# Reading the interface of a minibinder and a MULE transposase domain

The target is a MULE transposase domain-containing protein from Malvoideae.

Target sequence: MTVQKVTPNSPPHFKRFYVCFDSLKKGWKEGCRPILRLDGCFLKGPFKSELLSAVGRDANNQMYPVAWAIVEVECTDSWAWFLNLLAPDLNLEDGFGFTIISDQQKGLEIAINDVLPRVEHRNCARHVFANWIGRKKAKSYEFDF

Starting minibinder: MSISEYIEEVKELLKQNGIHVEFEFSEDESEDEEKFAISIILKLLKSFEDFVDKELGSYPDEGSFEKVVEFDMSFLKSLIEELEKGKDR

Co-folded model of the target and the binder:
Amino acid sequence: MTVQKVTPNSPPHFKRFYVCFDSLKKGWKEGCRPILRLDGCFLKGPFKSELLSAVGRDANNQMYPVAWAIVEVECTDSWAWFLNLLAPDLNLEDGFGFTIISDQQKGLEIAINDVLPRVEHRNCARHVFANWIGRKKAKSYEFDF
Amino acid sequence: MSISEYIEEVKELLKQNGIHVEFEFSEDESEDEEKFAISIILKLLKSFEDFVDKELGSYPDEGSFEKVVEFDMSFLKSLIEELEKGKDR
């Protein structure tokens, strides 16, 4: 393992990493609804990074993943960094005409207001209730668009 | 060639192959550590590409996103462990 200067419980070699495939962003712009679900997930094990994701919906309302990031922690700075990279990739500009769906992730609302001030932000009420008790499945996708 | 030039070359090559990436390193990383981290990022990119191809065809229903996230994390962990073992050769 390459040694990093970060704490002993942070084994990765990079601070943060973003990826977006051209085929996915082009397909999203051409064929998907103007809706993105933003979600964050803790990585298991000794690796203390978090995965941020942006997932769209195609014309048949099927899941369409668009972009990802690996960050040290889910917070306003991480989400702002992710959104600042995602917005140009998807031509979101200030967010007008688009909808973001999310749970109550830490720091996300502030980041959305900073980066995409005109986007319509919706919290998924069903995910908020279910996320705490061990909803490991996406049972509420039909209500989340 | 400087490490900054190498990083920009890698980003440009990925862009030419349809992959937009951005990454940051810890402030005190050496050039060798940055090159190693780039090699990990390239392997992670291939893993993400393969995963997306599989999941777009495999899981259109209610469980797809949650499975994607869990599976992706497991694969990333395994890839990092394999790269760490390779440095012992």

Every structure and binding effect described here is computed, and none has been measured.

## The second helix and the binder's strand

What does F36E + F48I + F65H + L76N do to the starting design?

Prediction: The variant is expected to be a stronger binder and becomes the baseline. In the second helix, Ile48 keeps the phenylalanine's contacts with target Val19, Phe21 and Trp68 but lets go of Phe17, while Glu36 newly reaches target Pro12. His65 and Asn76 make no lasting contact. A smaller hydrophobic residue at 48 may fit better, though no change is tested alone.

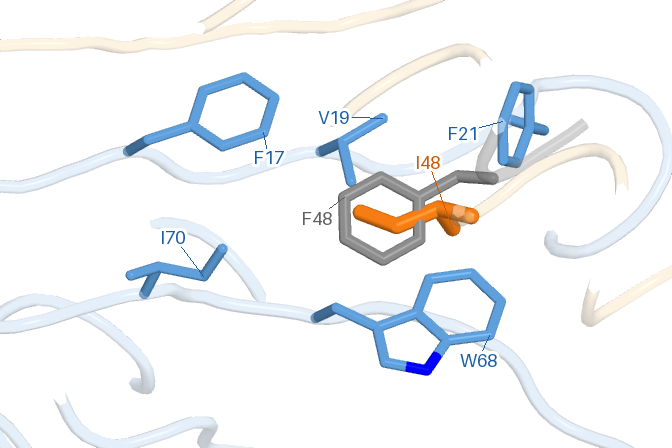
F48I near target Phe17, Val19, Phe21 and Trp68, with the old side chain gray, the new one orange and target residues blue. Throughout, dashed lines are the polar contacts of just the one model drawn; only those that persist from model to model count as bonds in the text.

How does E24W + F25W + V52W + E55L compare?

Prediction: This is a much poorer predicted binder. Strand residue Trp24 keeps its backbone hydrogen bonds but lacks the glutamate's salt bridge to target Arg16 and hydrogen bond to target Trp81. The other new side chains add contacts, including Trp25 with target Pro12, yet binder Ile41 loses target Phe14 and Phe17. Added bulk may unseat the helix.

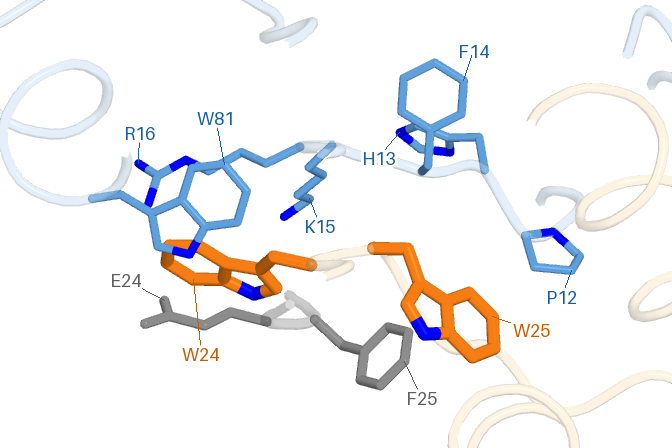
E24W + F25W beside target Pro12, Phe14, Arg16 and Trp81.

What about S26K + K46Y, in the loop after the strand and in the second helix?

Prediction: Expect a binder of about equal strength, so the baseline stays. Ser26 hydrogen bonds to target His13, whereas Lys26 bonds to the backbone of target Pro12 and lies along Phe14 and Lys15. Position 46 stays out of contact. Losses elsewhere, such as binder Phe25 leaving target Phe14, may offset the gains.

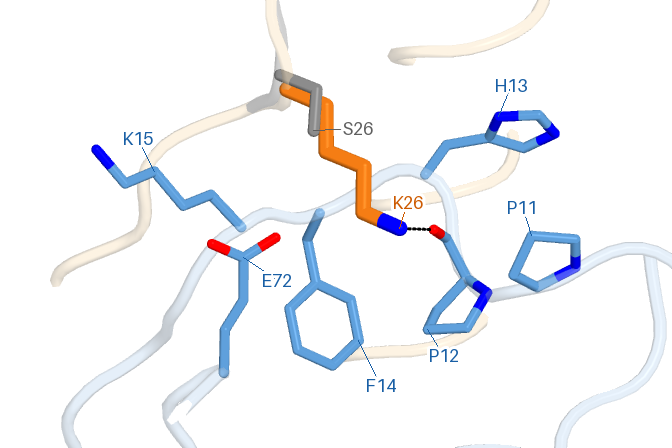
S26K among target Pro12, His13, Phe14 and Lys15.

What happens when F51V + F71L replaces two helical rings?

Prediction: The variant is a comparable predicted binder and is not kept. Val51 gives up the ring's contact with target Trp68, and Phe71 only grazes the target to begin with. Neither ring appears essential.

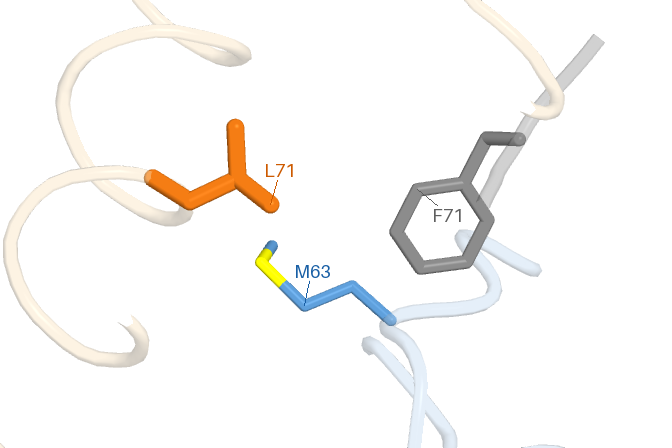
F71L near target Met63, with the old binder overlaid on the new pose.

## The loops on either side of the strand

What follows from G18S + L79V?

Prediction: A far weaker binder is expected. Just ahead of the strand, Gly18 forms a backbone hydrogen bond with target Asp22. Ser18 instead bonds to target Cys20 and Asp89, the baseline partners of binder His20, and the binder docks differently. Position 79 has no steady contact either way. Glycine's backbone freedom may help keep the strands aligned.

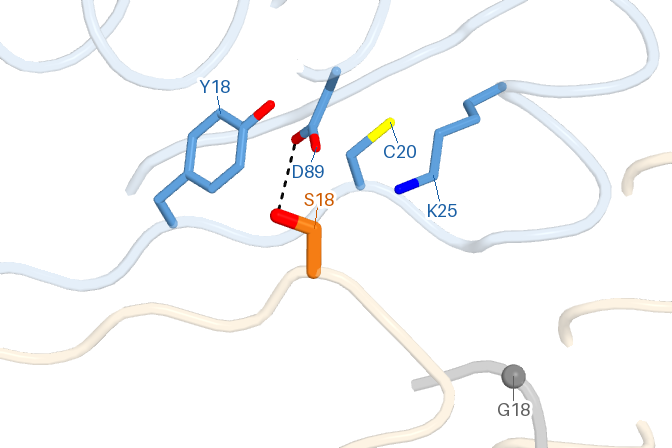
G18S near target Cys20 and Asp89, with the old binder overlaid on the new pose.

Where does S26M + F51L leave the design?

Prediction: It is a better predicted binder, and both changes enter the baseline. Met26 trades serine's hydrogen bond for packing against target His13, Phe14, Lys15 and Glu72. Binder Leu51 meets target Trp132 and Ile133, where the ring met Trp68. Both offer flexible nonpolar surface, and either could account for the gain.

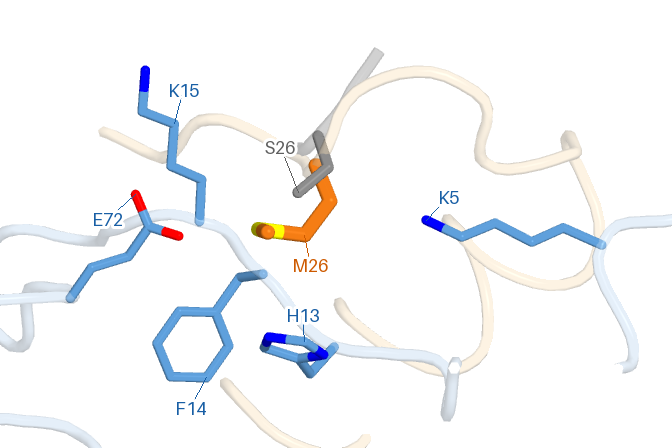
S26M beside target His13, Phe14, Lys15 and Glu72, with the old binder overlaid on the new pose.

How does V21I + M26K fare?

Prediction: The variant is expected to bind about as strongly, and the baseline stands. Strand residue Ile21 touches target Phe17 where valine touched Val19. Lys26 loses target His13 and Glu72 but keeps Phe14 and Lys15 and bonds to the Pro12 backbone. Its long carbon chain may stand in for methionine's.

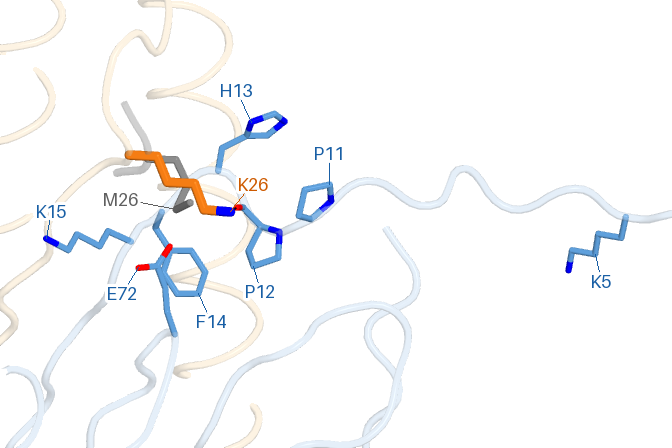
M26K near target Pro12, Phe14, Lys15 and Glu72.

## Along the second helix and its neighbors

What should we expect of S30A + L56Y?

Prediction: This one is a much poorer predicted binder. Loop position 30 stays clear of the target. Helix residue Leu56 only brushes target Met63 and Pro65, while Tyr56 rests on both. Meanwhile binder Ala37 loses target His13 and Phe14, so a ring at one end of the helix may displace the other.

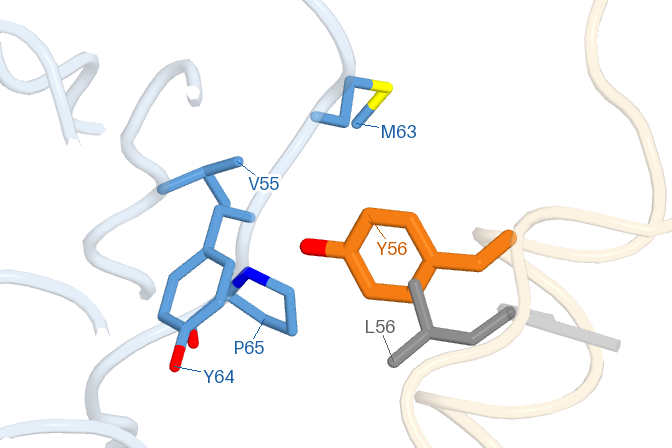
L56Y beside target Met63 and Pro65, with the old binder overlaid on the new pose.

And what of E33D + I41F?

Prediction: Expect a far weaker binder. Phe41 adds target Val19 to isoleucine's partners, Phe14 and Phe17, and Asp33 reaches target Pro12. However, binder Val21, Ile40 and Leu44 lose contacts with the same hydrophobic face. The ring may crowd its neighbors.

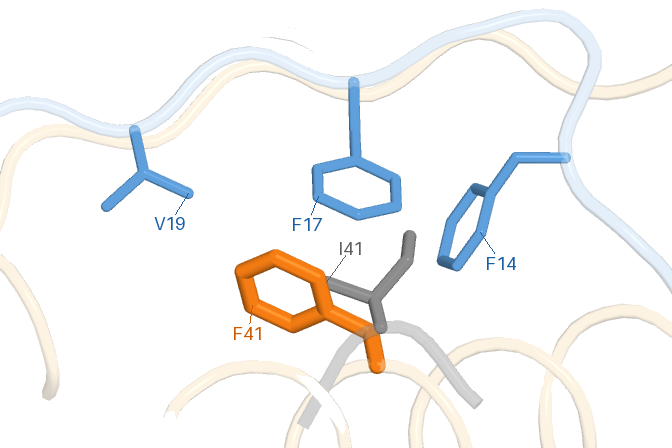
I41F against target Phe14, Phe17 and Val19.

What comes of E22M + L45W + V52M + M73V?

Prediction: The result is a much poorer predicted binder. Met22 preserves the backbone bond to target Tyr18 and adds Trp81, and Trp45 adds target Phe21. Met52 swaps target Leu24 for Ser53, while Val73 loses methionine's contact with target Phe21. Binder Met26 and Ile40 also leave target Phe14. Crowding is plausible, but the culprit is unclear.

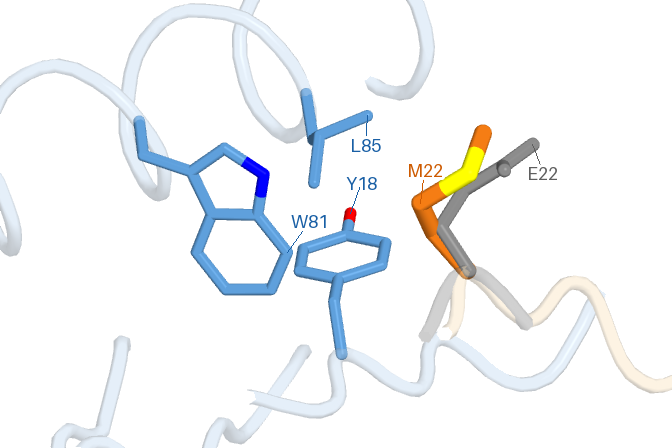
E22M near target Tyr18, Trp81 and Leu85.

Does it matter if I40V + I41L alters two adjacent isoleucines?

Prediction: The variant is expected to be a weaker binder. Leu41 retains target Phe14 and Phe17, but the shorter Val40 leaves target Pro12 and Phe14 for Phe145. Binder Ala37 loses Phe14 too, suggesting that coverage of this ring matters.

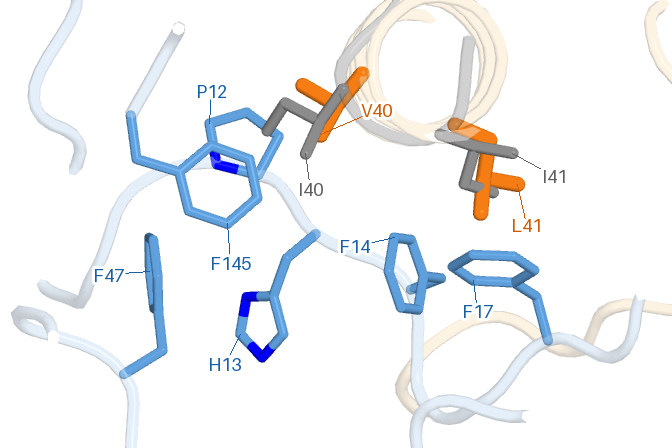
I40V + I41L near target Pro12, Phe14, Phe17 and Phe145.

## Around the target's Pro12 loop and adjoining strand

What is the effect of I19M + E29M?

Prediction: It is neither a better nor a poorer predicted binder, and is set aside. Strand residue Met19 covers target Phe21 as isoleucine does, so either hydrophobic shape seems to serve. Met29 only skims target His13, which the glutamate lies against.

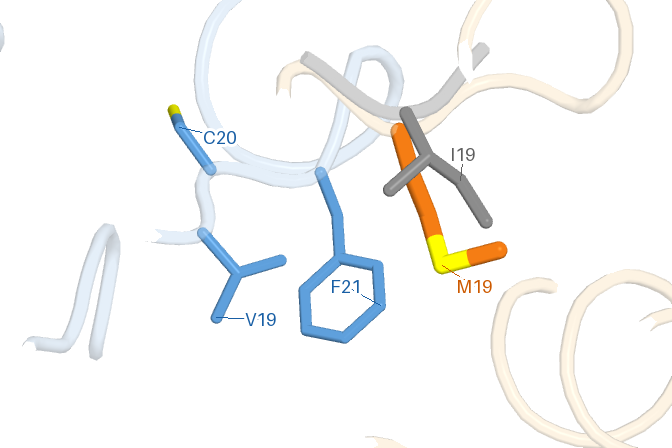
I19M beside target Phe21.

How about D28Q + E36Y?

Prediction: A much weaker binder is expected. Tyr36, early in the second helix, gains contact with target His13, while position 28 remains out of contact. The contacts do not explain the drop, though both changes remove negative charge.

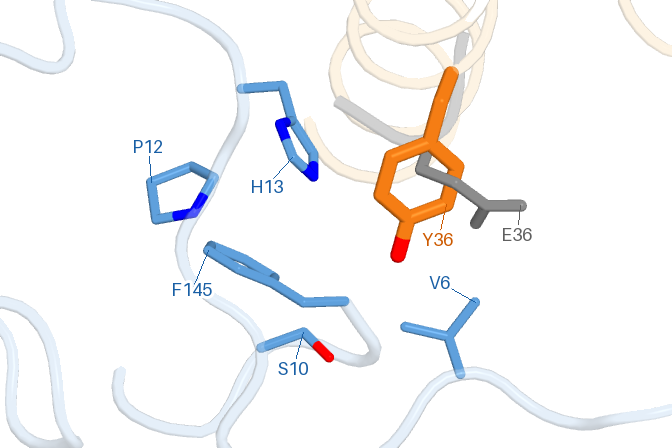
E36Y near target Pro12 and His13.

What does E33N + L51K + K54F + M73Q bring?

Prediction: This is a far poorer predicted binder, docked in another way. Lys51 loses leucine's contacts with target Trp132 and Ile133, and Gln73 loses methionine's with target Phe21. Asn33 reaches target Pro12, while Phe54 finds no partner. Polar ends at 51 and 73 probably suit those nonpolar surfaces badly.

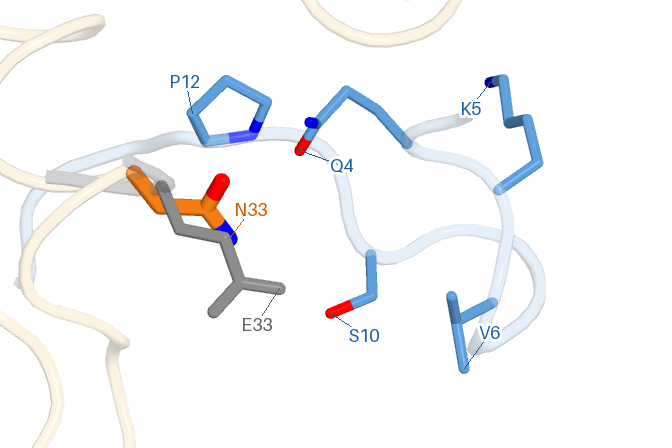
E33N near target Val6, Ser10 and Pro12.

Where does A37N + E55N, both in the second helix, come out?

Prediction: The variant is expected to be a weaker binder. Asn37 keeps alanine's contacts with target His13 and Phe14, adds Pro12 and bonds to the His13 backbone. Asn55 meets target Met63 where glutamate met Trp132, and binder Met26 leaves target Phe14. The new bond may not repay the cost of burying an amide.

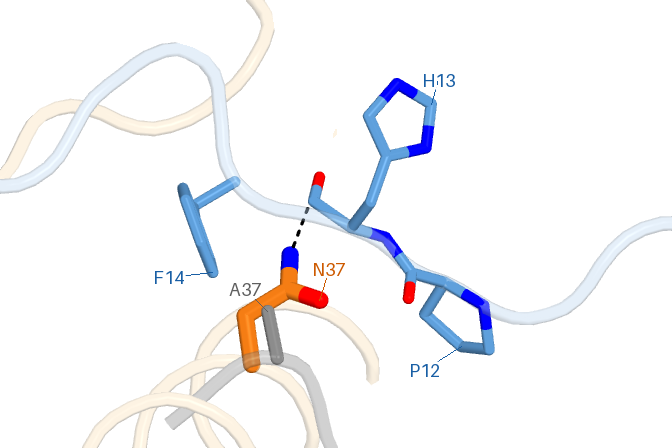
A37N beside target Pro12, His13 and Phe14.

How does the design respond to F23Y + E27I + D28L + V52P?

Prediction: It becomes a much poorer predicted binder. Tyr23 still meets target Phe17, and Ile27 and Leu28 pick up target Gln4 and Pro12. Pro52, however, loses valine's contacts with target Leu24 and Trp68. Proline lacks the amide hydrogen a helix needs, making it a likely contributor.

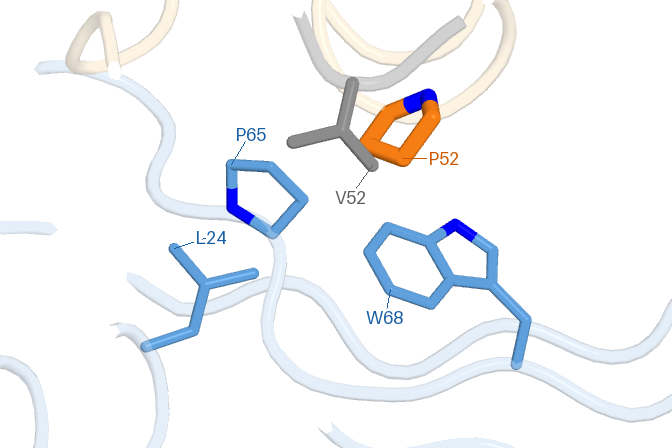
V52P near target Leu24, Pro65 and Trp68.

## The hydrophobic face around target Phe14 and Phe17

What happens with D32I + L44R, which removes one charge and adds another?

Prediction: The variant is expected to be a stronger binder and takes over as the baseline. Ile32 lies against target Pro12, where the aspartate has no steady contact. Arg44 keeps leucine's contacts with target Phe14, Phe17 and Ile70 and extends to Phe145. Arginine's carbon chain and flat charged tip can both lie against rings, although the credit cannot be divided between the changes.

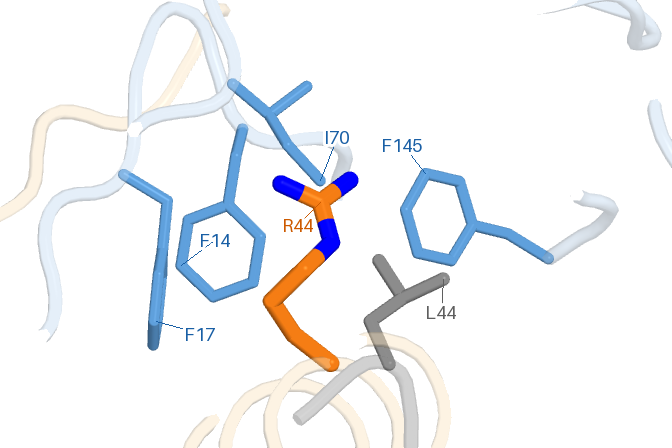
L44R among target Phe14, Phe17, Ile70 and Phe145, with the old binder overlaid on the new pose.

What do we get from F23V + V69I?

Prediction: We get a far poorer predicted binder. Val23 still touches target Phe14 and Phe17, and third-helix Ile69 gains packing on target Tyr64 and Pro65. Yet binder Phe25 and Glu27 lose target Pro12, and Met26 loses its backbone bond to target His13. The full ring at 23 may brace this end of the strand.

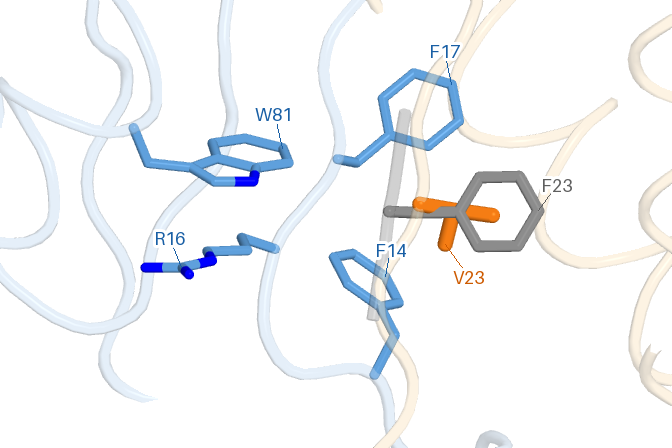
F23V beside target Phe14 and Phe17.

How does I48V + E55I + Y59W + H65L turn out?

Prediction: This variant is expected to be a much weaker binder. Val48 keeps target Val19 but exchanges Phe17 for Phe21. Trp59 gains target Met63, while Ile55 and Leu65 offer little contact. Valine may underfill the site, but the contacts leave the size of the loss unexplained.

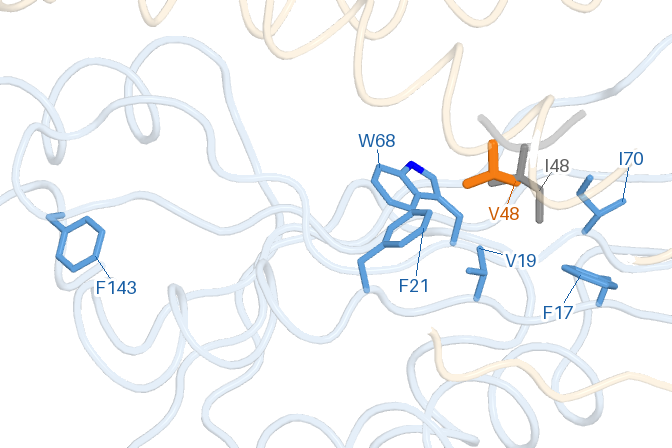
I48V near target Phe17, Val19 and Phe21.

## What the target wants from a binder

The best design carries F36E + F48I + F65H + L76N, then S26M + F51L, then D32I + L44R. It is a far better predicted binder than the start, with a confidently modelled interface.

Final sequence: MSISEYIEEVKELLKQNGIHVEFEFMEDESEIEEKEAISIILKRLKSIEDLVDKELGSYPDEGSHEKVVEFDMSFNKSLIEELEKGKDR

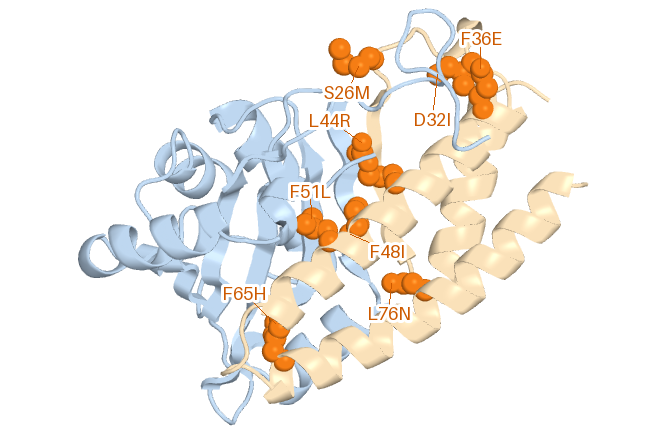
The whole final complex, with the target pale blue, the binder pale orange and side chains that differ from the start as orange spheres.

The predictions favor a binder strand paired along the target's strand, with backbone bonds from binder Gly18, His20, Glu22, Glu24 and Met26. They favor glycine at 18 and glutamate at 24, facing target Arg16. Hydrophobic residues at 19, 21, 23 and 25 cover the target's nonpolar face, with phenylalanine preferred at 23 and a long side chain, methionine or lysine, accepted at 26.

On the second helix, the favored set is isoleucine at 40, 41 and 48, leucine at 45 and 51, valine at 52 and arginine at 44. Binder Ile32 and Glu36 meet target Pro12, and binder Met73 covers target Phe21.

Because the changes come in groups, these preferences are inferences. The predictions argue against large rings at 41, 45, 52 and 56, proline within the helix, and polar residues at 51 and 73. Above all, they disfavor extra contacts that come at the cost of strand alignment or of packing around target Phe14 and Phe17.